Designing an antibody Fv against the pyocin activator protein PrtN

Target, pyocin activator protein PrtN (possibly one domain of it): MSDLVKRLESQFNTALLPAETVRVNFFPHLSEDTFNRRARANDLGFPIIRTDRSQKAAMFVHVDDLASYLESRRTVAVHEHVTLSRSMSHA
Starting antibody Fv, heavy chain then light chain: VH: QVQLQQPGAELVKPGASVKLSCKASGYTIAGDYMHWVKQRPGRGLEWIGRIYPYTGETKYNEKFKSKATLTVDKPSSTAYMQLSSLTSEDSAVYYCARQDTSEDGAFRYWGQGTTVTVSS VL: QAVVTQESALTTSPGETVTLTCRSSTGAVGDDYIFNWVQEKPDHLFTGLIGGTSDRVPGVPARFSGSLIGNKAALTITGAQTEDEAIYFCALIANGLTVFGGGTKLTVL

The predicted pose of the binder on its target:
């Protein structure tokens, strides 16, 4: 369990974030329609939770899964940064 | 830039197993789904499954659940597919394909394919 | 299990607009389906064109676009070029499972 999970839970005051909250904060480049279609299709790189209390439009993301996704993106960004630094050092 | 490197060919005997590799270079595999796809002449493309390398989570085509096992080695940026109990029906070209998860969702990059020939 | 159907072959000419279609046998295009498009050129050269049904991969020419038309997914090539001669696969994604169509061989005369 990462420190990021605790920070996300504290920031949003919940362990289960509405999917639109996740989109606005972390996927602002995707429209609501595109994000929701990919979420319903299990196509975003993290699971979507649907509860029994709503129709198919209500979707949530657990902070553990969001944190795992964000850590995976950080790993990619660090690798790209290190690769660029090595390329520049050969100059 | 980003390349997915696969061995060109594997010759195997019926009943054996083979482990196919897909090595990412110029990029880490940690952030995007890796897919495996089978192609036989006249049969088009068959999706085998996907793996999320960061967690190791997999999803499989039901047809391939007892045939294929997907794994990753994150330090070497290499994805693997093991095919078990090989028969002539498994003779095909097998591709790995990386799917972007954060932007367009497309199958952006493909390996050149490994030709598996099952022959006695 | 869904079957994804595409035209087997289409012929067009340079400068023409051509539309390739993709349909699931078990339903109309739903709000929980994604259609991706992949191009195969000779010697098994595969490249992704479209993800998220309509999102073009960076570097793919602007003449390629993905959309939904009626009950089908569509790949439209506006002003086809001779290098667009290829096989085009549609991929349906639902619940993290992918089904490829049979592919459309596009000939550009």
């Amino acid at each position: 369990m990462s420190d990021l999970v605790k920070r996300l839970e504290s920031q949003f005051n919940t362990a289960l974030l509405p999917a639109e909250t996740v989109r606005v904060n972390f996927f602002p480049h995707l429209s609501e329609d595109t994000f929701n279609r990919r979420a319903r299709a299990n196509d975003l790189g993290f699971p979507i939770i649907r509860t029994d209390r709503s129709q198919k439009a209500a979707m949530f993301v657990h902070v553990d899964d969001l944190a795992s996704y964000l850590e995976s993106r950080r790993t990619v960004a660090v690798h790209e940064h290190v690769t660029l630094s090595r390329s520049m050092s050969h100059a | 830039q980003v390349q997915l490197q696969q061995p060109g060919a594997e010759l195997v005997k019926p009943g054996a197993s083979v482990k196919l590799s897909c090595k990412a270079s110029g990029y880490t595999i940690a952030g995007d789904y890796m897919h495996w796809v089978k192609q036989r002449p006249g049969r088009g493309l068959e999706w085998i499954g996907r793996i999320y390398p960061y967690t190791g989570e997999t999803k499989y085509n039901e047809k391939f659940k007892s045939k294929a096992t997907l794994t990753v080695d994150k330090p070497s940026s290499t994805a693997y597919m093991q095919l078990s109990s090989l028969t002539s029906e498994d003779s095909a070209v097998y591709y790995c394909a990386r799917q972007d998860t954060s932007e367009d969702g497309a199958f952006r990059y493909w390996g050149q394919g490994t030709t598996v020939t099952v022959s006695s | 299990q869904a079957v994804v159907t595409q035209e087997s072959a289409l012929t067009t000419s340079p400068g023409e607009t051509v539309t390739l279609t993709c349909r699931s046998s078990t339903g109309a295009v739903g709000d929980d389906y994604i259609f991706n498009w992949v191009q195969e050129k000779p010697d098994h050269l595969f490249t992704g064109l479209i993800g998220g049904t309509s999102d073009r991969v960076p570097g793919v020419p602007a003449r390629f676009s993905g959309s939904l038309i009626g009950n089908k997914a569509a790949l439209t090539i506006t002003g086809a070029q001779t290098e667009d001669e290829a096989i085009y696969f549609c991929a349906l994604i639902a619940n993290g499972l992918t089904v490829f169509g049979g592919g459309t061989k596009l000939t550009v005369l």

PrtN switches on the pyocin genes of Pseudomonas aeruginosa. Residues are numbered sequentially along each chain as shown, not by an antibody scheme. The structures here are computed models, and the binding effects, however reasonable they look, are predictions that no experiment has tested.

The modelled site combined helical surface with a loop. One helical stretch supplied Arg37, Arg38, Arg40 and Ala41 of the target, and another ran through Ser72, Arg73, Thr75, Val76 and His79. Between them sat the loop from Asn42 to Phe46, with Asp43 as its acidic residue. It was a strongly basic surface with small hydrophobic patches.

In the starting model, the heavy chain covered the loop and the second helical stretch. Heavy Asp32 formed a salt bridge with target Arg73, the side chain of heavy Tyr33 hydrogen-bonded the backbone of Gly45, and heavy Gln99 hydrogen-bonded Asp43. The light chain covered the arginines: its Asp31 paired with Arg40, its Ile34 packed against Arg37, Arg38 and Ala41, and the backbones of its Asn95 and Gly96 hydrogen-bonded that of Ala41.

The first design carried heavy E103G. Compared with the starting antibody, it was predicted to produce far tighter binding, and it became the running best. Heavy Glu103 lies in CDR-H3, where its backbone hydrogen-bonded target Arg38, and Gly103 kept that bond. The acidic side chain had no recorded contact of its own despite the basic surroundings, so it may have cost more than it gave. The only listed loss was light Ile34's packing on Ala41.

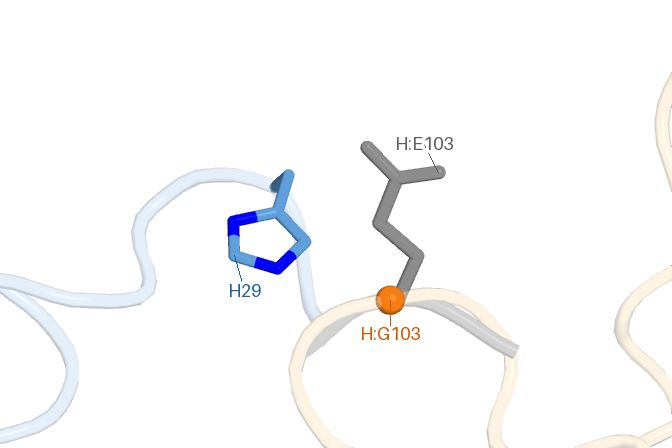
Close-up of heavy E103G near target His29, with the old side chain in gray, the new one in orange and the target's residues in blue. Only one of the repeated predictions is pictured each time, with dashes for its possible hydrogen bonds; the text goes by what most predictions agree on, which may be fewer bonds.

The next design combined heavy Y27L+light Y33T+light I34G. According to the structural model, it sharply decreased binding to the target, so the running best stood. Heavy position 27 only grazed His79 with either residue, and light position 33 was similarly marginal. Light Ile34 had packed on Arg37 and Arg38, whereas Gly34 made only slight contact there. Losing that hydrophobic side chain is a plausible cause, though the mutations were not separated. Elsewhere, heavy Tyr33 moved its hydrogen bond from the backbone of Gly45 to that of Leu44, and heavy Arg50 gained a salt bridge with Asp43.

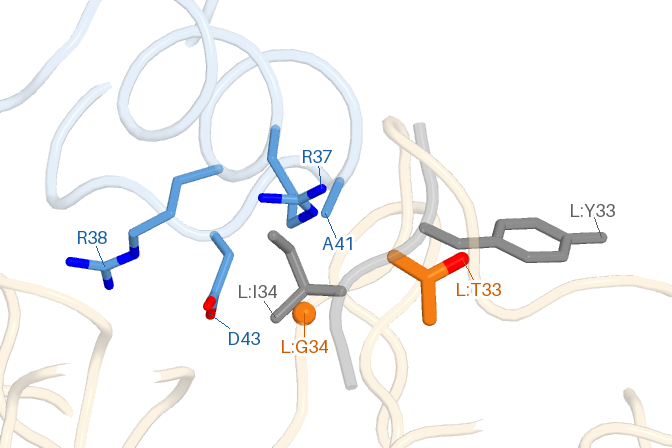
Close-up of light I34G and light Y33T near target Arg37, Arg38, Ala41 and Asp43.

Then came heavy S102E+light G30D+light Y33Q. Against the running best, this design likely lost on binding, and it was not carried forward. Heavy Ser102 had hydrogen-bonded Arg73 and packed on it; Glu102 made a salt bridge to Arg73 and also packed on Tyr69. On the light chain, Asp30 kept the backbone hydrogen bond to Arg37, and Gln33 added another. Heavy Gly31, however, lost its backbone hydrogen bond to Arg73. Since heavy Asp32 already paired with that arginine, a second acid may have been largely redundant.

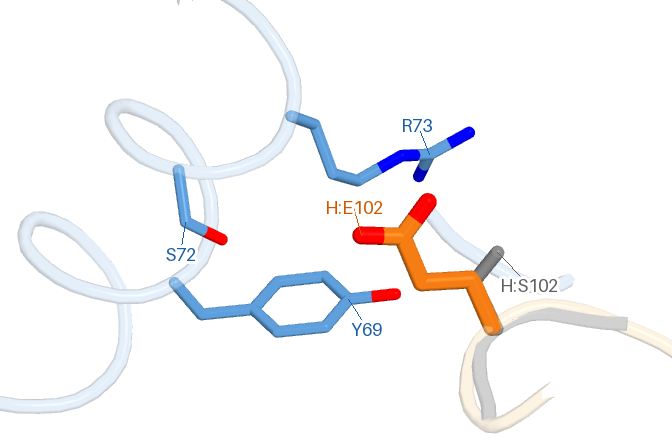
Close-up of heavy S102E near target Tyr69, Ser72 and Arg73.

The short version for heavy Y33A+heavy T101P+light V57I: likely much worse binding, with the running best unchanged. The model gave no reliable placement for this design, so its new contacts cannot be read. What was at stake is clearer. Heavy Tyr33 had packed on Gly45 and hydrogen-bonded its backbone, while heavy Thr101 had packed on Leu44 and used its own backbone to hydrogen-bond Arg38. Light Val57 had no steady contact with the target. Alanine has neither the ring nor the hydroxyl of tyrosine, which may have mattered, but the proline could equally be responsible.

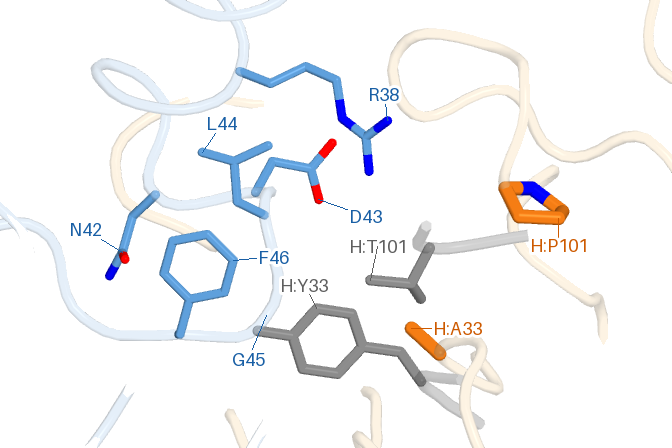
Close-up of heavy T101P and heavy Y33A near target Arg38, Asn42, Asp43, Leu44, Gly45 and Phe46.

In the heavy S102A variant, a single mutation, the interaction with the target was predicted to be strengthened, and this design became the new running best. Ala102 lost the side-chain hydrogen bond to Arg73 but kept the packing on it, along with the backbone hydrogen bond to His29. The serine hydroxyl therefore seems to have been dispensable, although the contacts do not show why removing it should help.

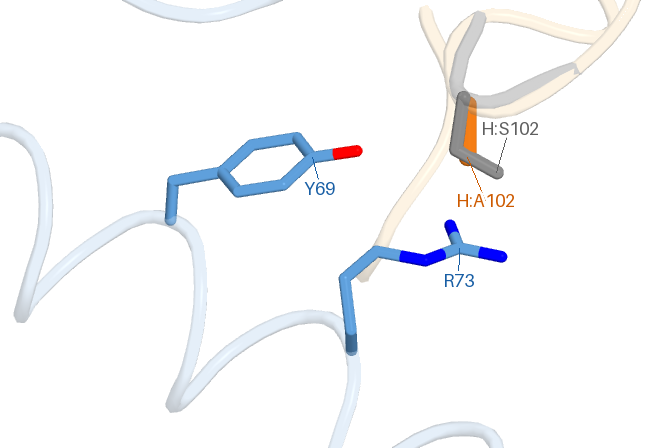
Close-up of heavy S102A near target Tyr69 and Arg73.

Heavy Y33I+heavy Y52F+light G52A, when compared with the running best, was predicted to produce far looser binding, and it was set aside. Ile33 lost the hydrogen bond to the Gly45 backbone and merely brushed that residue. Phe52 no longer hydrogen-bonded Ser72 and touched it and Gly45 only lightly. Light Ala52 did gain packing on Arg38, but heavy Thr101 came away from Leu44 and light Gly30 lost its backbone hydrogen bond to Arg37. A weakened hold on the Gly45 loop is the likeliest reading, with the share of each mutation unresolved.

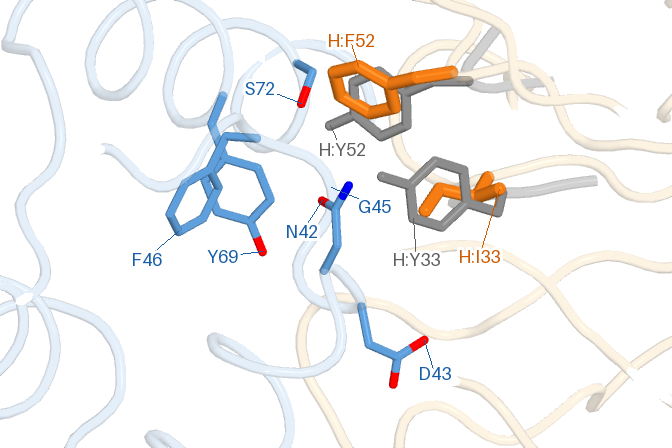
Close-up of heavy Y33I and heavy Y52F near target Asn42, Asp43, Gly45, Phe46, Tyr69 and Ser72.

The next design held heavy T28N+heavy Y33S+light S54T. According to the structural model, it greatly decreased binding to the target, and the running best remained in place. Asn28 packed on Val76 and His79 just as Thr28 had, and light position 54 grazed Thr34 with either residue. Ser33, by contrast, had no steady contact with the target. Heavy Ala30 also lost its packing on Thr75, and heavy Arg50 its hydrogen bond to the Asn42 backbone. Serine is too small to replace the tyrosine ring, which probably explains much of the loss.

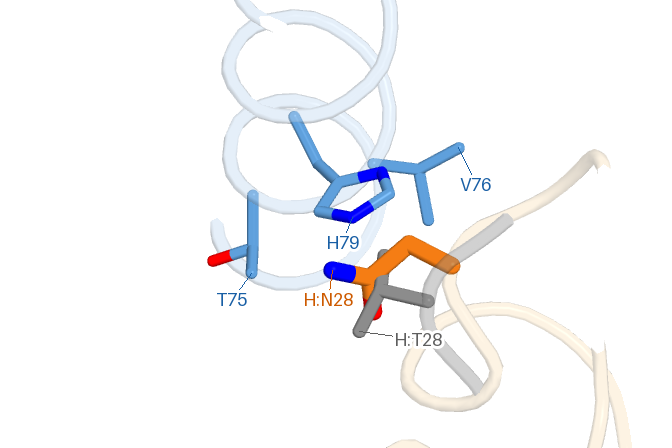
Close-up of heavy T28N near target Thr75, Val76 and His79.

Heavy G31S+heavy Y52I+heavy G103R followed. Against the running best, this design likely lost on binding by a wide margin, and it was dropped. No trustworthy pose emerged, so only the old contacts can be described: the backbones of heavy Gly31 and Gly103 hydrogen-bonded Arg73 and Arg38 respectively, and heavy Tyr52 packed on Gly45 and hydrogen-bonded Ser72. Arginine puts a long side chain where glycine had none, and position 103 may have no room for it, but the other two mutations could also have contributed.

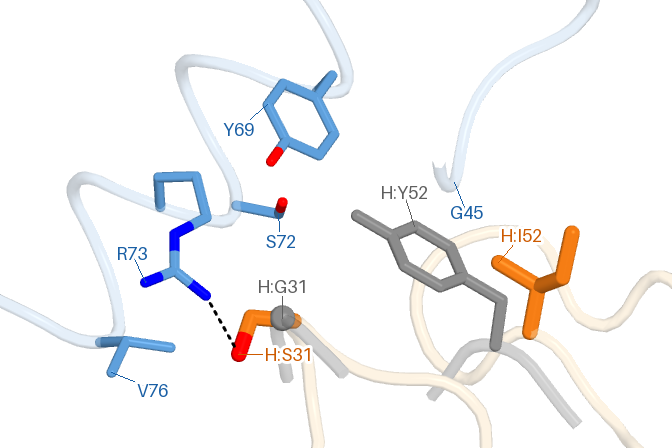
Close-up of heavy G31S and heavy Y52I near target Gly45, Tyr69, Ser72, Arg73 and Val76.

The short version for light G96A, made alone: likely much worse binding, and no change to the running best. Light Gly96 sits in CDR-L3, where its backbone hydrogen-bonded that of Ala41. Ala96 kept this bond and even packed on Asn42, while heavy Tyr33 gained packing on Asp43. Against that, heavy Ala30 lost its packing on Thr75. The added methyl group may crowd a tight spot, since the listed contacts alone would not suggest so large a drop.

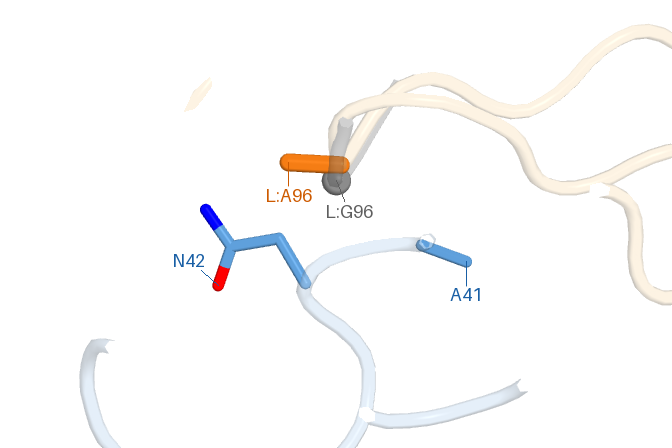
Close-up of light G96A near target Ala41 and Asn42.

In the heavy T101Q variant, the interaction with the target was predicted to be weakened, so the mutation was not kept. Gln101 retained both the backbone hydrogen bond to Arg38 and the packing on Leu44. The listed losses lay elsewhere: heavy Ala30 from Thr75, and light Asp32's hydrogen bond to Gln55. Nothing at position 101 itself accounts for the result.

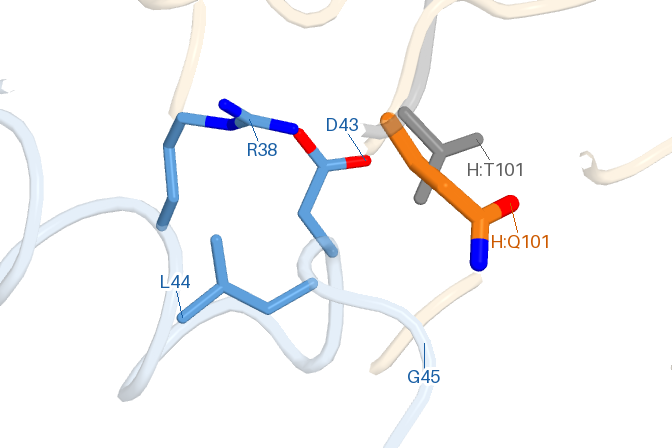
Close-up of heavy T101Q near target Arg38, Asp43, Leu44 and Gly45.

Heavy A102R, when compared with the running best, was predicted to produce looser binding, and Ala102 stayed. Arg102 kept the backbone hydrogen bond to His29 and packed on Tyr69 as well as Arg73. Heavy Tyr33 gained packing on Asp43 and light Ile34 on Ala41, while heavy Ala30 lost Thr75. The probable problem is charge, because the new arginine lay close to target Arg73 and two positive groups repel.

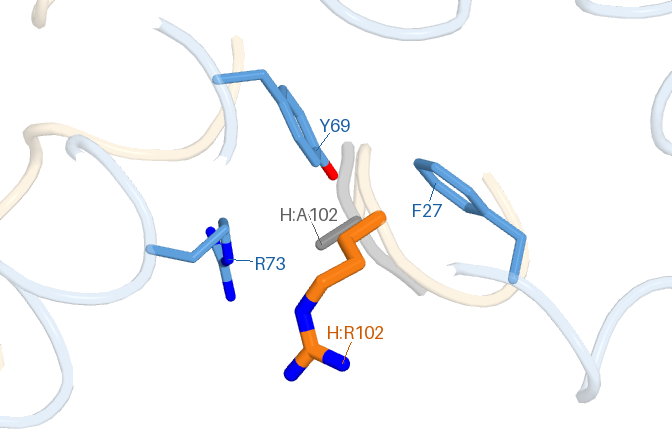
Close-up of heavy A102R near target Phe27, Tyr69 and Arg73.

The next design brought together heavy G31R+heavy T55I+heavy Q99R. According to the structural model, it strongly decreased binding to the target, and it went no further. Its pose was again too uncertain to interpret. Beforehand, the backbone of heavy Gly31 had hydrogen-bonded Arg73, heavy Thr55 had grazed Ser68, and heavy Gln99 had hydrogen-bonded Asp43. An arginine at position 31 would bring positive charge towards Arg73, a possible source of trouble, but the three mutations cannot be told apart.

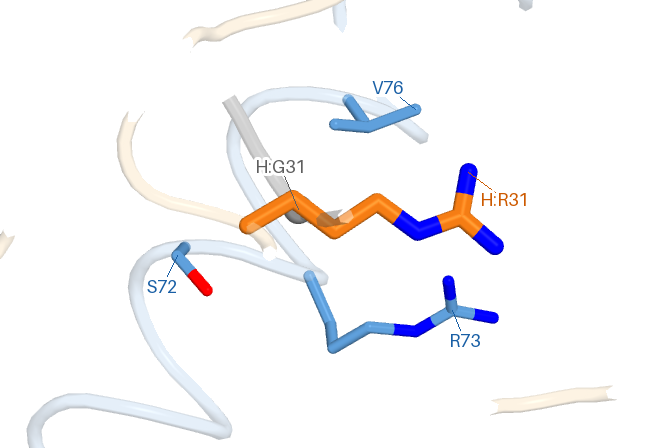
Close-up of heavy G31R near target Ser72, Arg73 and Val76.

Against the running best, heavy A106G likely tied on binding, so the running best was left as it was. Heavy position 106 is in CDR-H3 but had no steady contact with the target before or after the mutation, which fits the neutral prediction. Small shifts appeared elsewhere: heavy Thr28 gained packing on Thr75, and light Asp32 lost its hydrogen bond to Gln55.

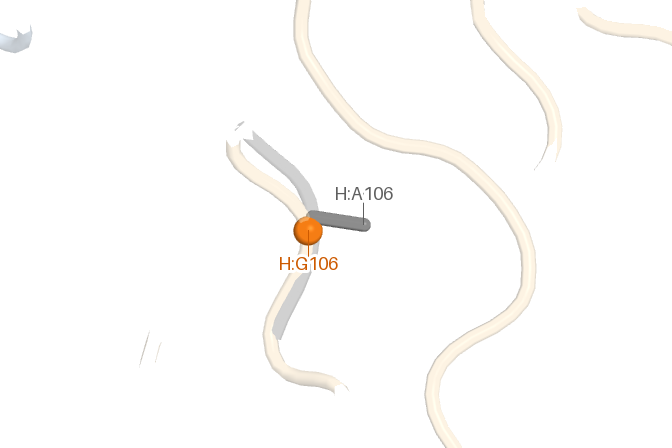
Close-up of heavy A106G, with no target residue close enough to be drawn.

The short version for heavy T28D+heavy Y52F+light I34V: likely better binding, and all three mutations entered the running best. Asp28 packed on Val76 and His79 as Thr28 had. Phe52 gave up the hydrogen bond to Ser72 but packed on both Ser72 and Gly45. Light Val34 kept the packing on Arg37 and Arg38 and added Ala41. Valine, slightly smaller than isoleucine but still hydrophobic, may suit that patch well, though the gain belongs to the set and not to any one member.

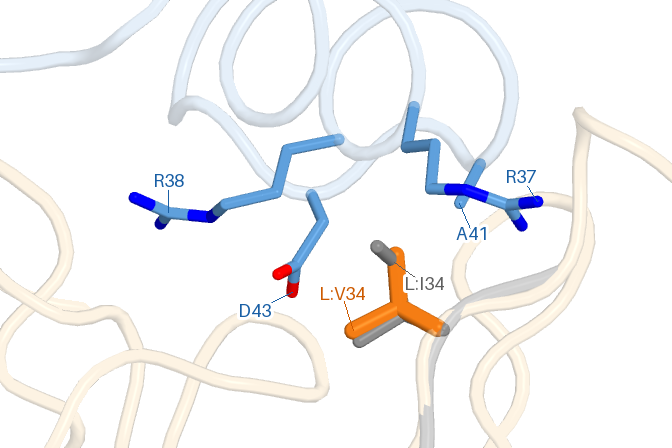
Close-up of light I34V near target Arg37, Arg38, Ala41 and Asp43.

In the heavy A102S variant, which restored the original serine, the interaction with the target was predicted to be preserved, and Ala102 was retained. Ser102 regained the hydrogen bond to Arg73 while keeping the packing and the backbone bond to His29. That bond again seems to be worth little, perhaps because the serine must give up water to make it.

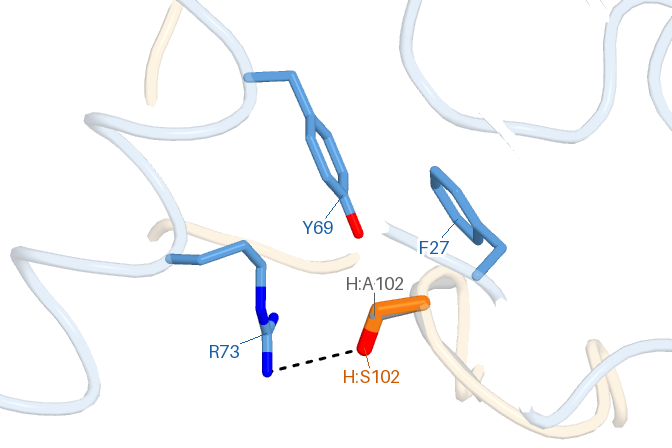
Close-up of heavy A102S near target Phe27, Tyr69 and Arg73.

The best design overall therefore carried heavy T28D+heavy Y52F+heavy S102A+heavy E103G+light I34V, and it was predicted to bind far better than the starting antibody.

Final antibody Fv, heavy chain then light chain: VH: QVQLQQPGAELVKPGASVKLSCKASGYDIAGDYMHWVKQRPGRGLEWIGRIFPYTGETKYNEKFKSKATLTVDKPSSTAYMQLSSLTSEDSAVYYCARQDTAGDGAFRYWGQGTTVTVSS VL: QAVVTQESALTTSPGETVTLTCRSSTGAVGDDYVFNWVQEKPDHLFTGLIGGTSDRVPGVPARFSGSLIGNKAALTITGAQTEDEAIYFCALIANGLTVFGGGTKLTVL

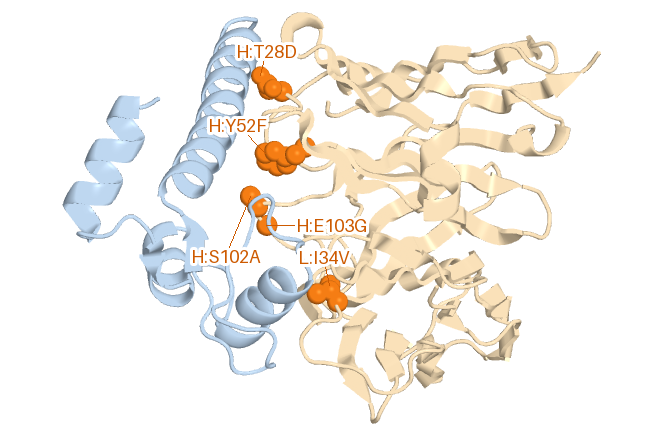
The whole final complex, with the target in pale blue, the binder in pale orange and the side chains that differ from the start as orange spheres.

Taken together, the predictions favor a binder that grips the Asn42 to Phe46 loop with aromatic side chains. Heavy position 33 is the clearest case: tyrosine packed on Gly45, and designs with alanine, isoleucine or serine there all fell far behind, though always alongside other mutations. Heavy position 52 also seems to want an aromatic ring. Phenylalanine appeared in both a losing and a winning combination, so the hydroxyl looks optional, while isoleucine was seen only in a failed set.

Near Arg73, the predictions favor keeping heavy Asp32 as the acidic partner, although it was never varied, and a small residue at heavy position 102. Alanine and serine were close there, arginine alone was worse, and glutamate was worse in company. Glycine is favored at heavy position 103, where its removal of glutamate gave a large gain by itself. Heavy Gly31 is best left alone, since both replacements came in failed sets, and threonine at heavy position 101 was preferred over glutamine.

On the light chain, Gly96 should stay, as even one methyl group was predicted to be costly. Position 34 suits a medium-sized aliphatic side chain, valine or isoleucine, against Arg37 and Arg38. Light Asp31, also untested, supplies the negative charge for Arg40. Heavy position 28 looks more forgiving, since threonine, asparagine and aspartate made the same contacts. The main things to avoid are extra positive charge facing the target's arginines, added bulk at the close-fitting glycines, and the loss of the tyrosine at heavy position 33.